Engineer: The starting design is an antibody Fv against an AIG2 family protein from Clostridiaceae.

Target: MTECIFVYGSLMDGFFNYDKYLKGKVLTSKKVKTTGKLFHMKKEGYPALLKGDDVVYGELITIKDFENNLKAMDAMEGFLGENNPDNEYNRMLIDVQLLDTDKLNNSSSIHHETIKAYAYMYNYNETKVNKDNLVYIKHGDWRKYMNT

Starting design: VH: DVQLQESGPSLVKPSQTLSLTCSVTGDSIIGKLQSWIRKFPGNRLEYMGYVLTSVIINYNPSLKSRISITRDTSKNQYYLDLNSVTTEDTATYYCANLLRLYWGQGTLVTVSA VL: DIVLTQSPATLSVTPGNSVSLSCRASQSVSNDLHWYQQKSHESPRLLIKYATTLESGIPSRFSGSGSGTDFTLSINSVETEDFGMYFCQQLKSLPVTFGGGTKLEIK

Computed backbone of the complex, before any changes:
């Protein structure tokens, strides 16, 4: 079990679910990347992360009161349990990497370290997903997408 | 079920480096925030720092130039190095997880000529 | 740094009586305030987490109250095993800080 969470959408600092679920509860936050395929859901106003080969940007956080706040995030993301077909998002363990920033790192091996984190991956189902509702975010940065 | 056990020398001479080991059983240290805290003879507690990964580390600014916190995930251990110690560094040293609020047993380190 | 001020420094009590211990923060810590007991030669024992939540296995005679800057640990009907040091700790912001402690001793 990890105490690290990857956030890539409305749970990021400056977005509506951060203020609701995470404000005052985040101990550490670092800019990170992972691999996947990122979409914006127009009607819902929040993103969907799927498996894929694109670079996807987000934040690695640790949260206080981990077990209770993880339960609250699970409820908000519609995660009912492992392998439940009714999940809106699946909480999965993924690999993330810190972004390569020369000013923050003194070791040549630092920017290659892989960190295990939980992420809420969208539970894609073709029978319930309207493809016209999805906006593909090729550059993988939902913050940039929402600020454009 | 998680247990933290500090180990290392009980006596260190001034100007030397104080080095301690925290051995963790009952859970993996991977992906978990691991901290060092010390208690001075006057019962004052001081947070020293934490390590989360080899690159995500926080040190108390009061110790920043002297402290190093590292880990070895294959041994499920993490370490404290405190350089250039003085008698003012005499304290009981604890390893702890401050997100889950559990502590080790503590080890007394005396700095004396 | 957030300063936590505990009072009184020493509290003498006869077993069976109730006591309250104070912890005041120099700025708001919301509910990110935790209470520990520490007896001689032992590690800190978590009593109360997040200001008011009783830790599993801790007797119900212990309770916590407060938020923001003013916090209280209450011990209803003190027992002989309750004597020792009591500390508050905040994790609202780094560096983590602790109160100076209250010694609870037999009257």
């Amino acid at each position: 079990m990890t105490e690290c969470i990857f956030v890539y959408g409305s749970l990021m600092d400056g977005f509506f679910n951060y203020d609701k679920y995470l404000k005052g509860k985040v101990l550490t936050s670092k800019k990170v990347k992972t691999t996947g395929k990122l979409f914006h859901m127009k009607k819902e106003g929040y993103p969907a992360l799927l498996k894929g080969d694109d670079v996807v940007y987000g934040e690695l956080i640790t949260i206080k009161d981990f077990e209770n706040n993880l339960k609250a995030m699970d409820a908000m993301e519609g995660f009912l349990g492992e392998n439940n077909p009714d999940n809106e998002y699946n909480r999965m363990l993924i690999d993330v990497q810190l972004l390569d920033t020369d000013k923050l790192n003194n070791s040549s091996s630092i920017h290659h370290e892989t960190i295990k984190a939980y992420a809420y991956m969208y539970n894609y189902n073709e029978t319930k997903v309207n493809k016209d509702n999805l906006v593909y975010i090729k550059h993988g940065d939902w913050r940039k997408y929402m600020n454009t | 079920d998680v247990q933290l056990q500090e180990s290392g020398p009980s006596l260190v001479k001034p100007s030397q480096t104080l080095s301690l080991t925290c051995s963790v059983t009952g859970d993996s240290i991977i992906g978990k925030l691991q901290s060092w805290i010390r208690k001075f003879p006057g019962n004052r507690l001081e947070y020293m720092g934490y390590v989360l990964t080899s690159v995500i580390i926080n040190y108390n600014p009061s110790l920043k130039s002297r402290i190093s916190i590292t880990r070895d995930t294959s041994k499920n251990q993490y370490y404290l190095d405190l350089n250039s110690v003085t008698t003012e560094d005499t304290a009981t040293y604890y390893c702890a997880n401050l997100l889950r609020l559990y502590w080790g047993q503590g080890t007394l380190v005396t700095v004396s000529a | 740094d957030i300063v936590l001020t505990q009072s009184p420094a020493t509290l003498s009590v006869t077993p069976g009586n109730s006591v309250s211990l104070s912890c005041r923060a120099s700025q708001s810590v919301s509910n990110d305030l935790h209470w520990y007991q520490q007896k001689s030669h032992e590690s800190p024992r978590l009593l109360i987490k997040y200001a008011t939540t009783l830790e599993s296995g801790i007797p119900s005679r212990f309770s916590g109250s407060g938020s923001g800057t003013d916090f209280t640990l209450s011990i209803n009907s003190v027992e002989t095993e309750d004597f020792g040091m009591y500390f508050c700790q905040q994790l609202k912001s780094l560096p983590v800080t602790f109160g100076g402690g209250t010694k609870l001793e037999i009257k």

How does it sit?

Analyst: All structures and outcomes here are computed, not measured. Numbering is sequential along each chain; binder residues are marked heavy or light, and the rest are the target's. Heavy CDR-H1 follows the target's N-terminus, while CDR-H2 covers strand residues including Cys4, Thr62 and Ile115. Heavy Arg100 forms salt bridges with Glu3 and Glu67, and light Asp32 pairs with Lys64.

Engineer: What does heavy Gly31→Ala + heavy Leu52→Phe do?

Analyst: The glycine's backbone hydrogen-bonds to Thr2 and Glu3, and the leucine rests against Cys4 and Thr62. The mutant ranks far lower. Alanine touches Thr2 but loses that bond, while phenylalanine keeps leucine's partners. The lost bond or the ring's bulk may be responsible.

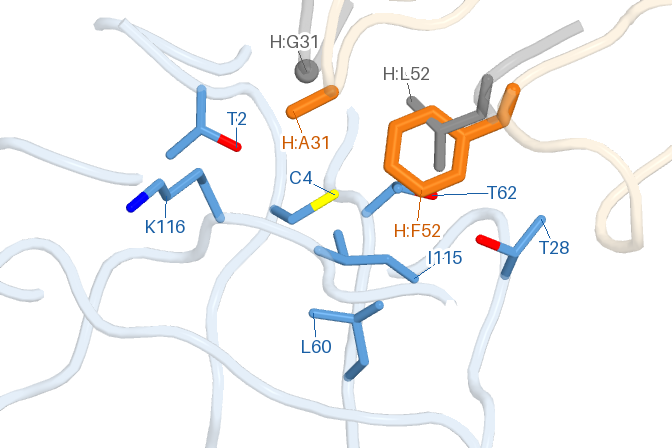
Heavy Gly31→Ala + heavy Leu52→Phe near Thr2, Cys4 and Thr62, with old side chains gray, new ones orange and target residues blue. Only one of the repeated predictions is pictured each time, with dashes for its possible hydrogen bonds; a bond that most other predictions lack is treated as absent in the text.

Engineer: And heavy Thr53→Leu + heavy Ser54→Asp + light Leu91→Trp?

Analyst: The threonine touches Ile115, the serine hydrogen-bonds to Glu113, and the leucine meets Leu27 and Lys64. This ranks lower than the parent. The new leucine and tryptophan keep those partners, but aspartate loses Glu113, perhaps through charge repulsion. Heavy-chain contacts with Thr2, Cys4 and Thr28 also go.

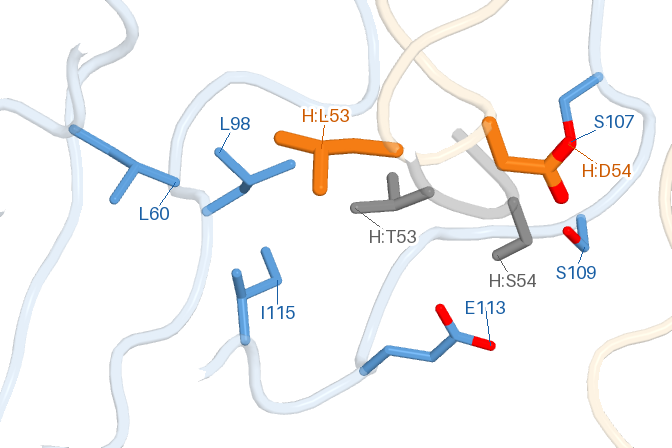
Heavy Thr53→Leu + heavy Ser54→Asp near Glu113 and Ile115.

Engineer: What about heavy Asn97→Thr + heavy Arg100→Gly?

Analyst: The asparagine hydrogen-bonds to Glu3, and the arginine pairs with Glu3 and Glu67. The ranking is far lower. The mutant cannot be placed reliably on the target, plausibly because those acids lose their partners.

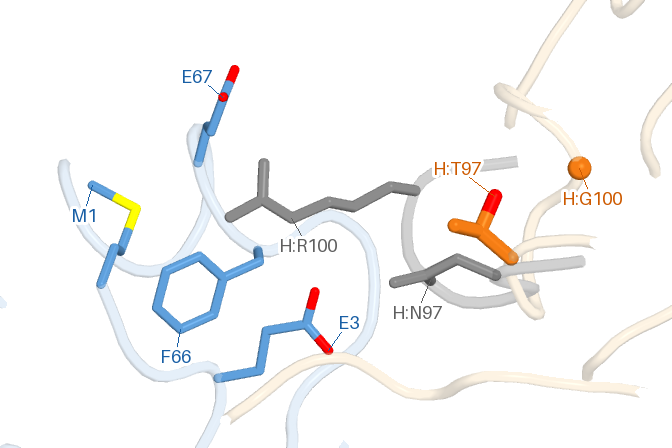
Heavy Asn97→Thr + heavy Arg100→Gly, laid onto the parent's pose near Glu3 and Glu67.

Engineer: How does heavy Tyr50→Asn + heavy Ser54→Pro fare?

Analyst: The tyrosine lies against Thr28, and the serine bonds to Glu113. This pair ranks lower. Asparagine finds no lasting contact, while proline touches Ile110 and Glu113 without the hydrogen bond. Losing the aromatic packing may be part of the cost.

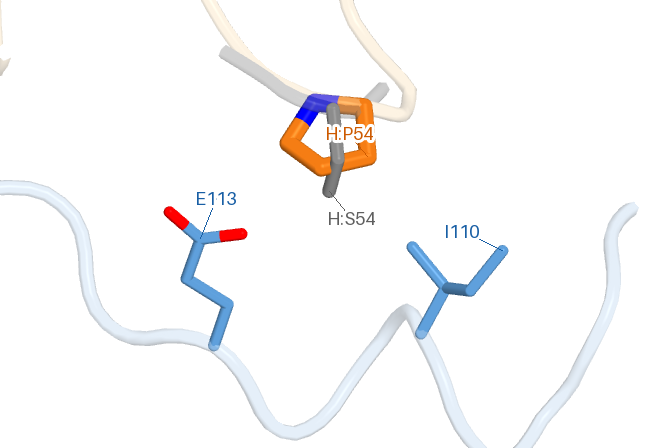
Heavy Ser54→Pro beside Ile110 and Glu113.

Engineer: And heavy Lys32→Val + heavy Ser54→Asn?

Analyst: The lysine touches Met1 and Glu3 and bonds to Met1's backbone; the serine has its Glu113 bond. The mutant ranks higher and becomes the parent. Valine sits against Glu3, and asparagine only grazes Glu113. Heavy Asp27 now bonds to Met1's backbone, and heavy Ile30 reaches Lys116. The compact valine may let the loop settle, though neither mutation is isolated.

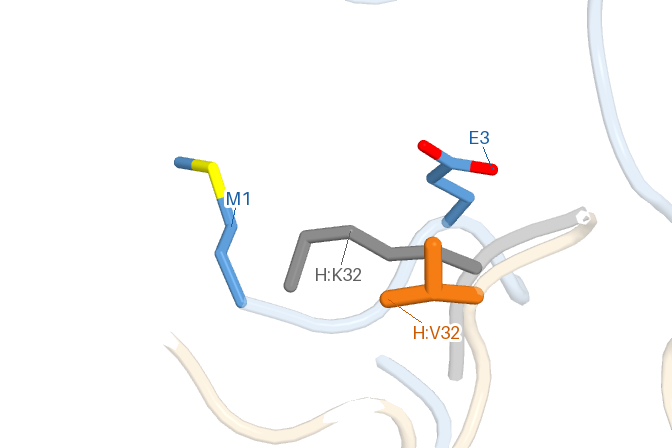
Heavy Lys32→Val beside Met1 and Glu3.

Engineer: What comes of heavy Ser28→Arg + heavy Gly31→Asn?

Analyst: The serine has no stable contact, and the glycine holds Thr2 and Glu3 through its backbone. The result ranks higher, and both mutations carry forward. Both new residues make backbone-to-backbone hydrogen bonds with Met1, as does heavy Ile30. Asparagine keeps glycine's bonds and adds one to Lys116's backbone. The longer pairing with the N-terminus probably helps.

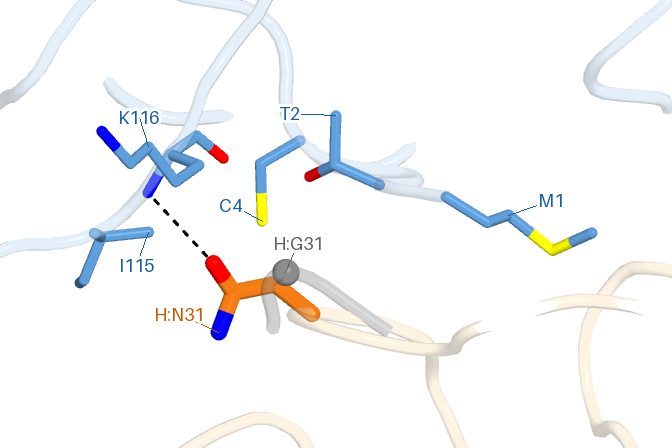
Heavy Gly31→Asn among Met1, Thr2 and Lys116.

Engineer: What about heavy Asn31→Arg + heavy Val32→His?

Analyst: The asparagine bonds to Met1, Thr2, Glu3 and Lys116, and the valine lies along the first three. This mutant ranks far lower. No dependable pose emerges, so crowding by the larger side chains is only a guess.

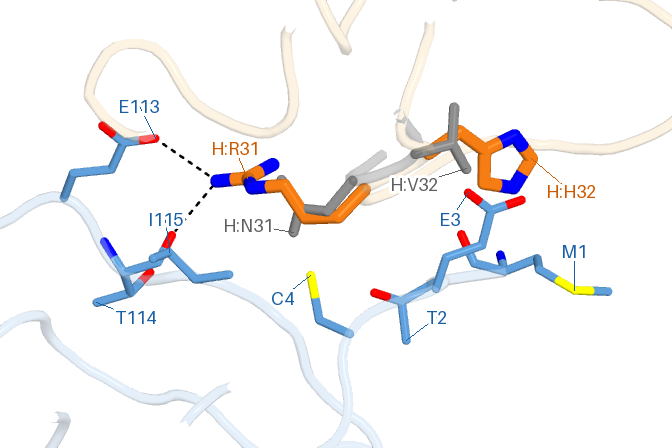
Heavy Asn31→Arg + heavy Val32→His with Met1, Thr2 and Glu3.

Engineer: And heavy Ile29→Val + heavy Ile30→Thr + heavy Leu33→Val?

Analyst: Heavy Ile29 brushes Met1, heavy Ile30 pairs with Met1's backbone and touches Lys116, and heavy Leu33 meets Glu3 and Thr62. Ranking higher, this mutant takes over as parent. Heavy Val29 settles against Met1, threonine adds a hydrogen bond to Met1's backbone, and heavy Val33 gains Leu27. Heavy Val2 reaches Met1 and heavy Tyr50 reaches Leu27, although heavy Asn31 loses its Met1 bond. Together, the smaller side chains seem to allow a closer fit.

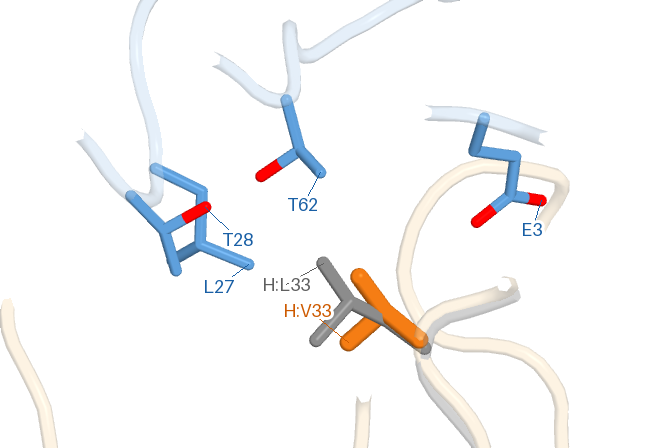
Heavy Leu33→Val near Glu3, Leu27 and Thr62.

Engineer: How about heavy Val32→Ser + heavy Thr53→Ser?

Analyst: The valine covers Met1, Thr2 and Glu3, and the threonine touches Ile115. The pair ranks lower. The serines hydrogen-bond to Glu3 and Glu113 respectively, and the Ile115 contact stays, but valine's packing goes, as do tyrosine contacts with Thr28 and Lys64. The new bonds apparently fail to repay that loss.

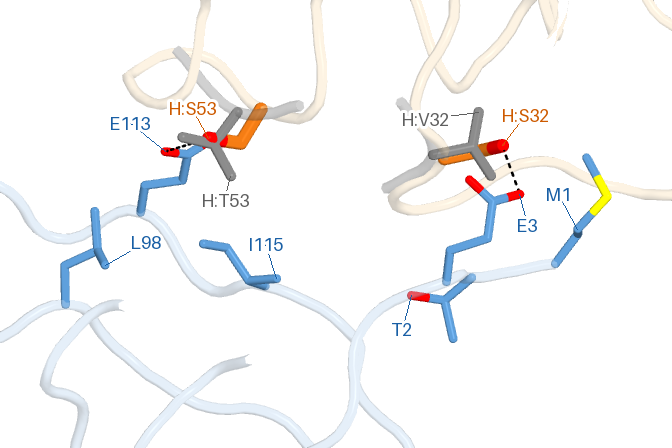
Heavy Val32→Ser + heavy Thr53→Ser near Glu3, Glu113 and Ile115.

Engineer: What does heavy Arg100→Phe + light Tyr50→Lys do?

Analyst: Besides its salt bridges, the arginine touches Met1 and Phe66. The tyrosine lies over Lys64 and Asp65, bonding to the latter's backbone. The mutant comes out far lower. Phenylalanine holds no contact, lysine only skims Asp65, and packing around Met1 thins. A neutral ring cannot replace salt bridges, which likely contributes.

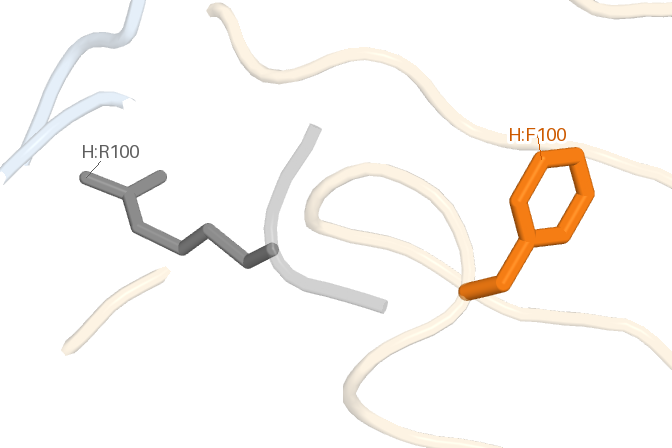
Heavy Arg100→Phe, with the parent laid onto the mutant's pose.

Engineer: And heavy Asn97→Arg + heavy Leu99→Val + light Leu91→Tyr?

Analyst: The asparagine bonds to Glu3, heavy Leu99 nestles among Glu3, Leu27, Ile63 and Lys64, and light Leu91's backbone bonds to Lys64. This ranks far lower. Arginine finds no steady partner, valine touches just Glu3 and Phe66, and tyrosine keeps the backbone bond. Several Met1 contacts vanish too. The missing Glu3 bond and valine's shorter reach could both matter.

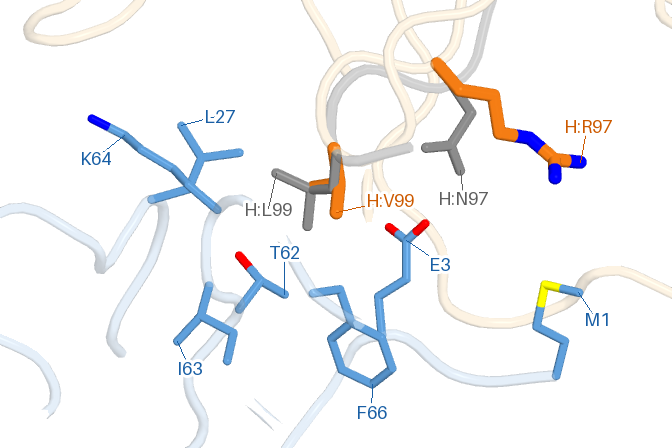
Heavy Asn97→Arg + heavy Leu99→Val near Glu3, Leu27 and Phe66.

Engineer: What about heavy Tyr50→Trp + heavy Leu99→Tyr + light Leu91→Arg?

Analyst: Heavy Tyr50 covers Leu27 and Thr28, and the leucines sit as just described. The mutant falls far lower in rank. Tryptophan retains only Thr28 and the new tyrosine only Leu27, while arginine keeps the Lys64 bond. Met1 loses packing as well, so the added bulk may shift the binder.

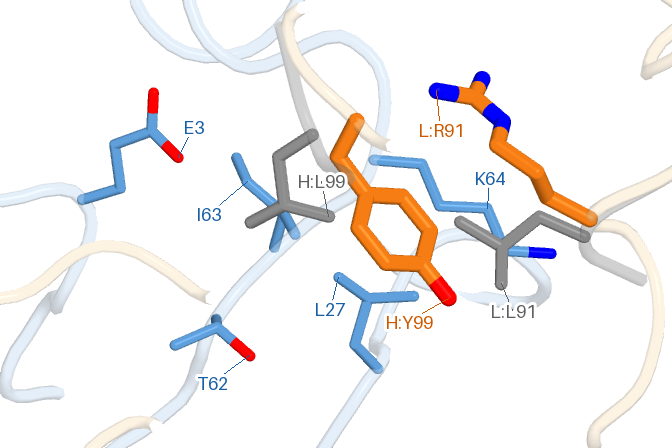
Heavy Leu99→Tyr + light Leu91→Arg near Leu27, Ile63 and Lys64.

Engineer: How does heavy Thr30→Tyr + heavy Tyr50→Phe compare?

Analyst: The threonine bonds to Met1 and touches Lys116; the tyrosine covers Leu27 and Thr28. The ranking is about level, and the parent stays. The new tyrosine keeps the backbone pairing and Lys116, trading a side-chain bond to Met1 for packing. Phenylalanine keeps both partners, suggesting that the hydroxyl at heavy 50 is dispensable.

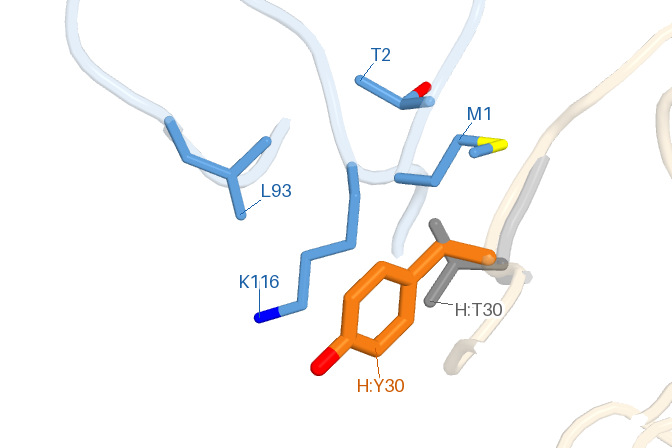
Heavy Thr30→Tyr beside Met1 and Lys116.

Engineer: And heavy Asn31→Gly + heavy Val32→Met?

Analyst: The asparagine bonds to Thr2, Glu3 and Lys116 and touches Ile115, while the valine spans Met1 to Glu3. This one ranks lower. Each replacement holds only Glu3, which probably loosens the loop's grip.

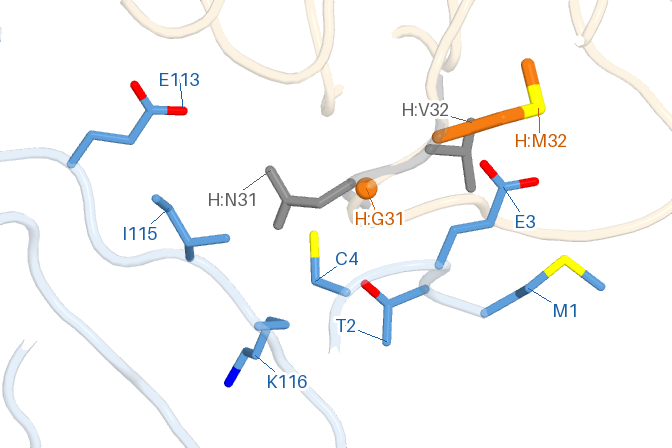
Heavy Asn31→Gly + heavy Val32→Met near Thr2, Glu3 and Lys116.

Engineer: What of heavy Arg28→Val + heavy Val29→Phe + heavy Arg100→Tyr?

Analyst: All three original residues contact Met1, and heavy Arg100 also pairs with Glu3 and Glu67. Far lower is where this mutant ranks. Phenylalanine still touches Met1, but neither the new valine nor the tyrosine keeps a stable contact. The lost salt bridges are again a likely cause, alongside a poorer hold on Met1.

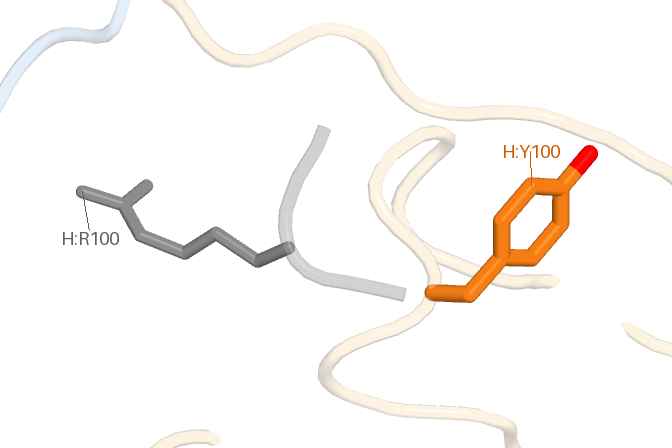
Heavy Arg100→Tyr, with the parent superimposed on the mutant's pose.

Engineer: And heavy Asn31→Ser + heavy Val32→Ser?

Analyst: The asparagine links the N-terminus with Ile115 and Lys116, and the valine lies along Met1 to Glu3. The mutant ranks lower. Heavy Ser31 preserves the hydrogen bonds and adds one to Met1, though it loses Ile115. Heavy Ser32 swaps packing for a Glu3 bond, and the tyrosine contacts with Thr28 and Lys64 go again. That repeated pattern points toward the loss of valine, without proving it.

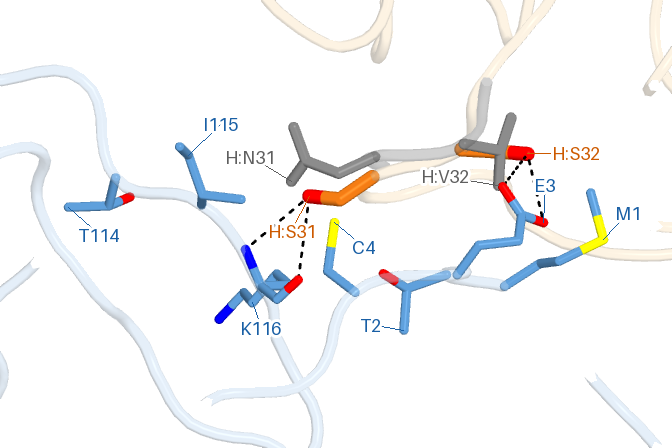
Heavy Asn31→Ser + heavy Val32→Ser near Met1, Glu3 and Lys116.

Engineer: Which design is best overall?

Analyst: It carries heavy Ser28→Arg + Ile29→Val + Ile30→Thr + Gly31→Asn + Lys32→Val + Leu33→Val + Ser54→Asn, with the light chain unchanged. It ranks far higher than the start, and its interface is predicted with confidence.

Final design: VH: DVQLQESGPSLVKPSQTLSLTCSVTGDRVTNVVQSWIRKFPGNRLEYMGYVLTNVIINYNPSLKSRISITRDTSKNQYYLDLNSVTTEDTATYYCANLLRLYWGQGTLVTVSA VL: DIVLTQSPATLSVTPGNSVSLSCRASQSVSNDLHWYQQKSHESPRLLIKYATTLESGIPSRFSGSGSGTDFTLSINSVETEDFGMYFCQQLKSLPVTFGGGTKLEIK

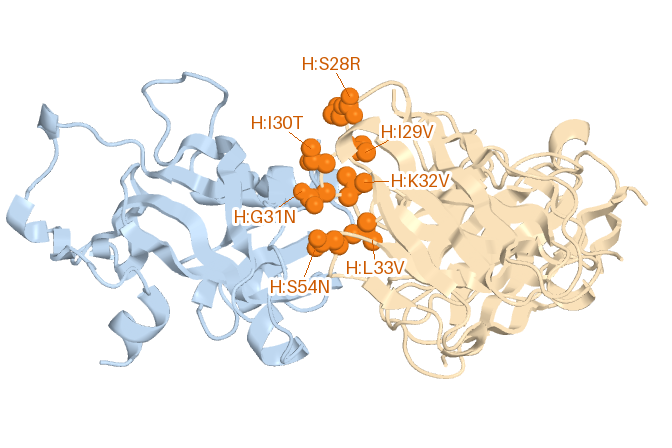
The final complex, with the target pale blue, the binder pale orange and side chains that differ from the start as orange spheres.

Engineer: So what does this target want from a binder?

Analyst: The mutations come in groups, so single-position preferences are inferences. The predictions favor a CDR-H1 whose backbone pairs with Met1 to Glu3, with compact valines at heavy 29, 32 and 33 and an asparagine at heavy 31 reaching Lys116. Heavy 30 appears to accept threonine or tyrosine.

They also favor heavy Asn97 as a hydrogen-bond donor to Glu3, the positive heavy Arg100 facing Glu3 and Glu67, and the aliphatic heavy Leu99 against Leu27 and Ile63. Tyrosine or phenylalanine suits heavy 50, while light Asp32 and light Tyr50 hold Lys64 and Asp65. They disfavor removing the charge at heavy 100, resizing heavy 99, enlarging heavy 31 and 32 together, and trading the packing of heavy Val32 for a hydrogen bond.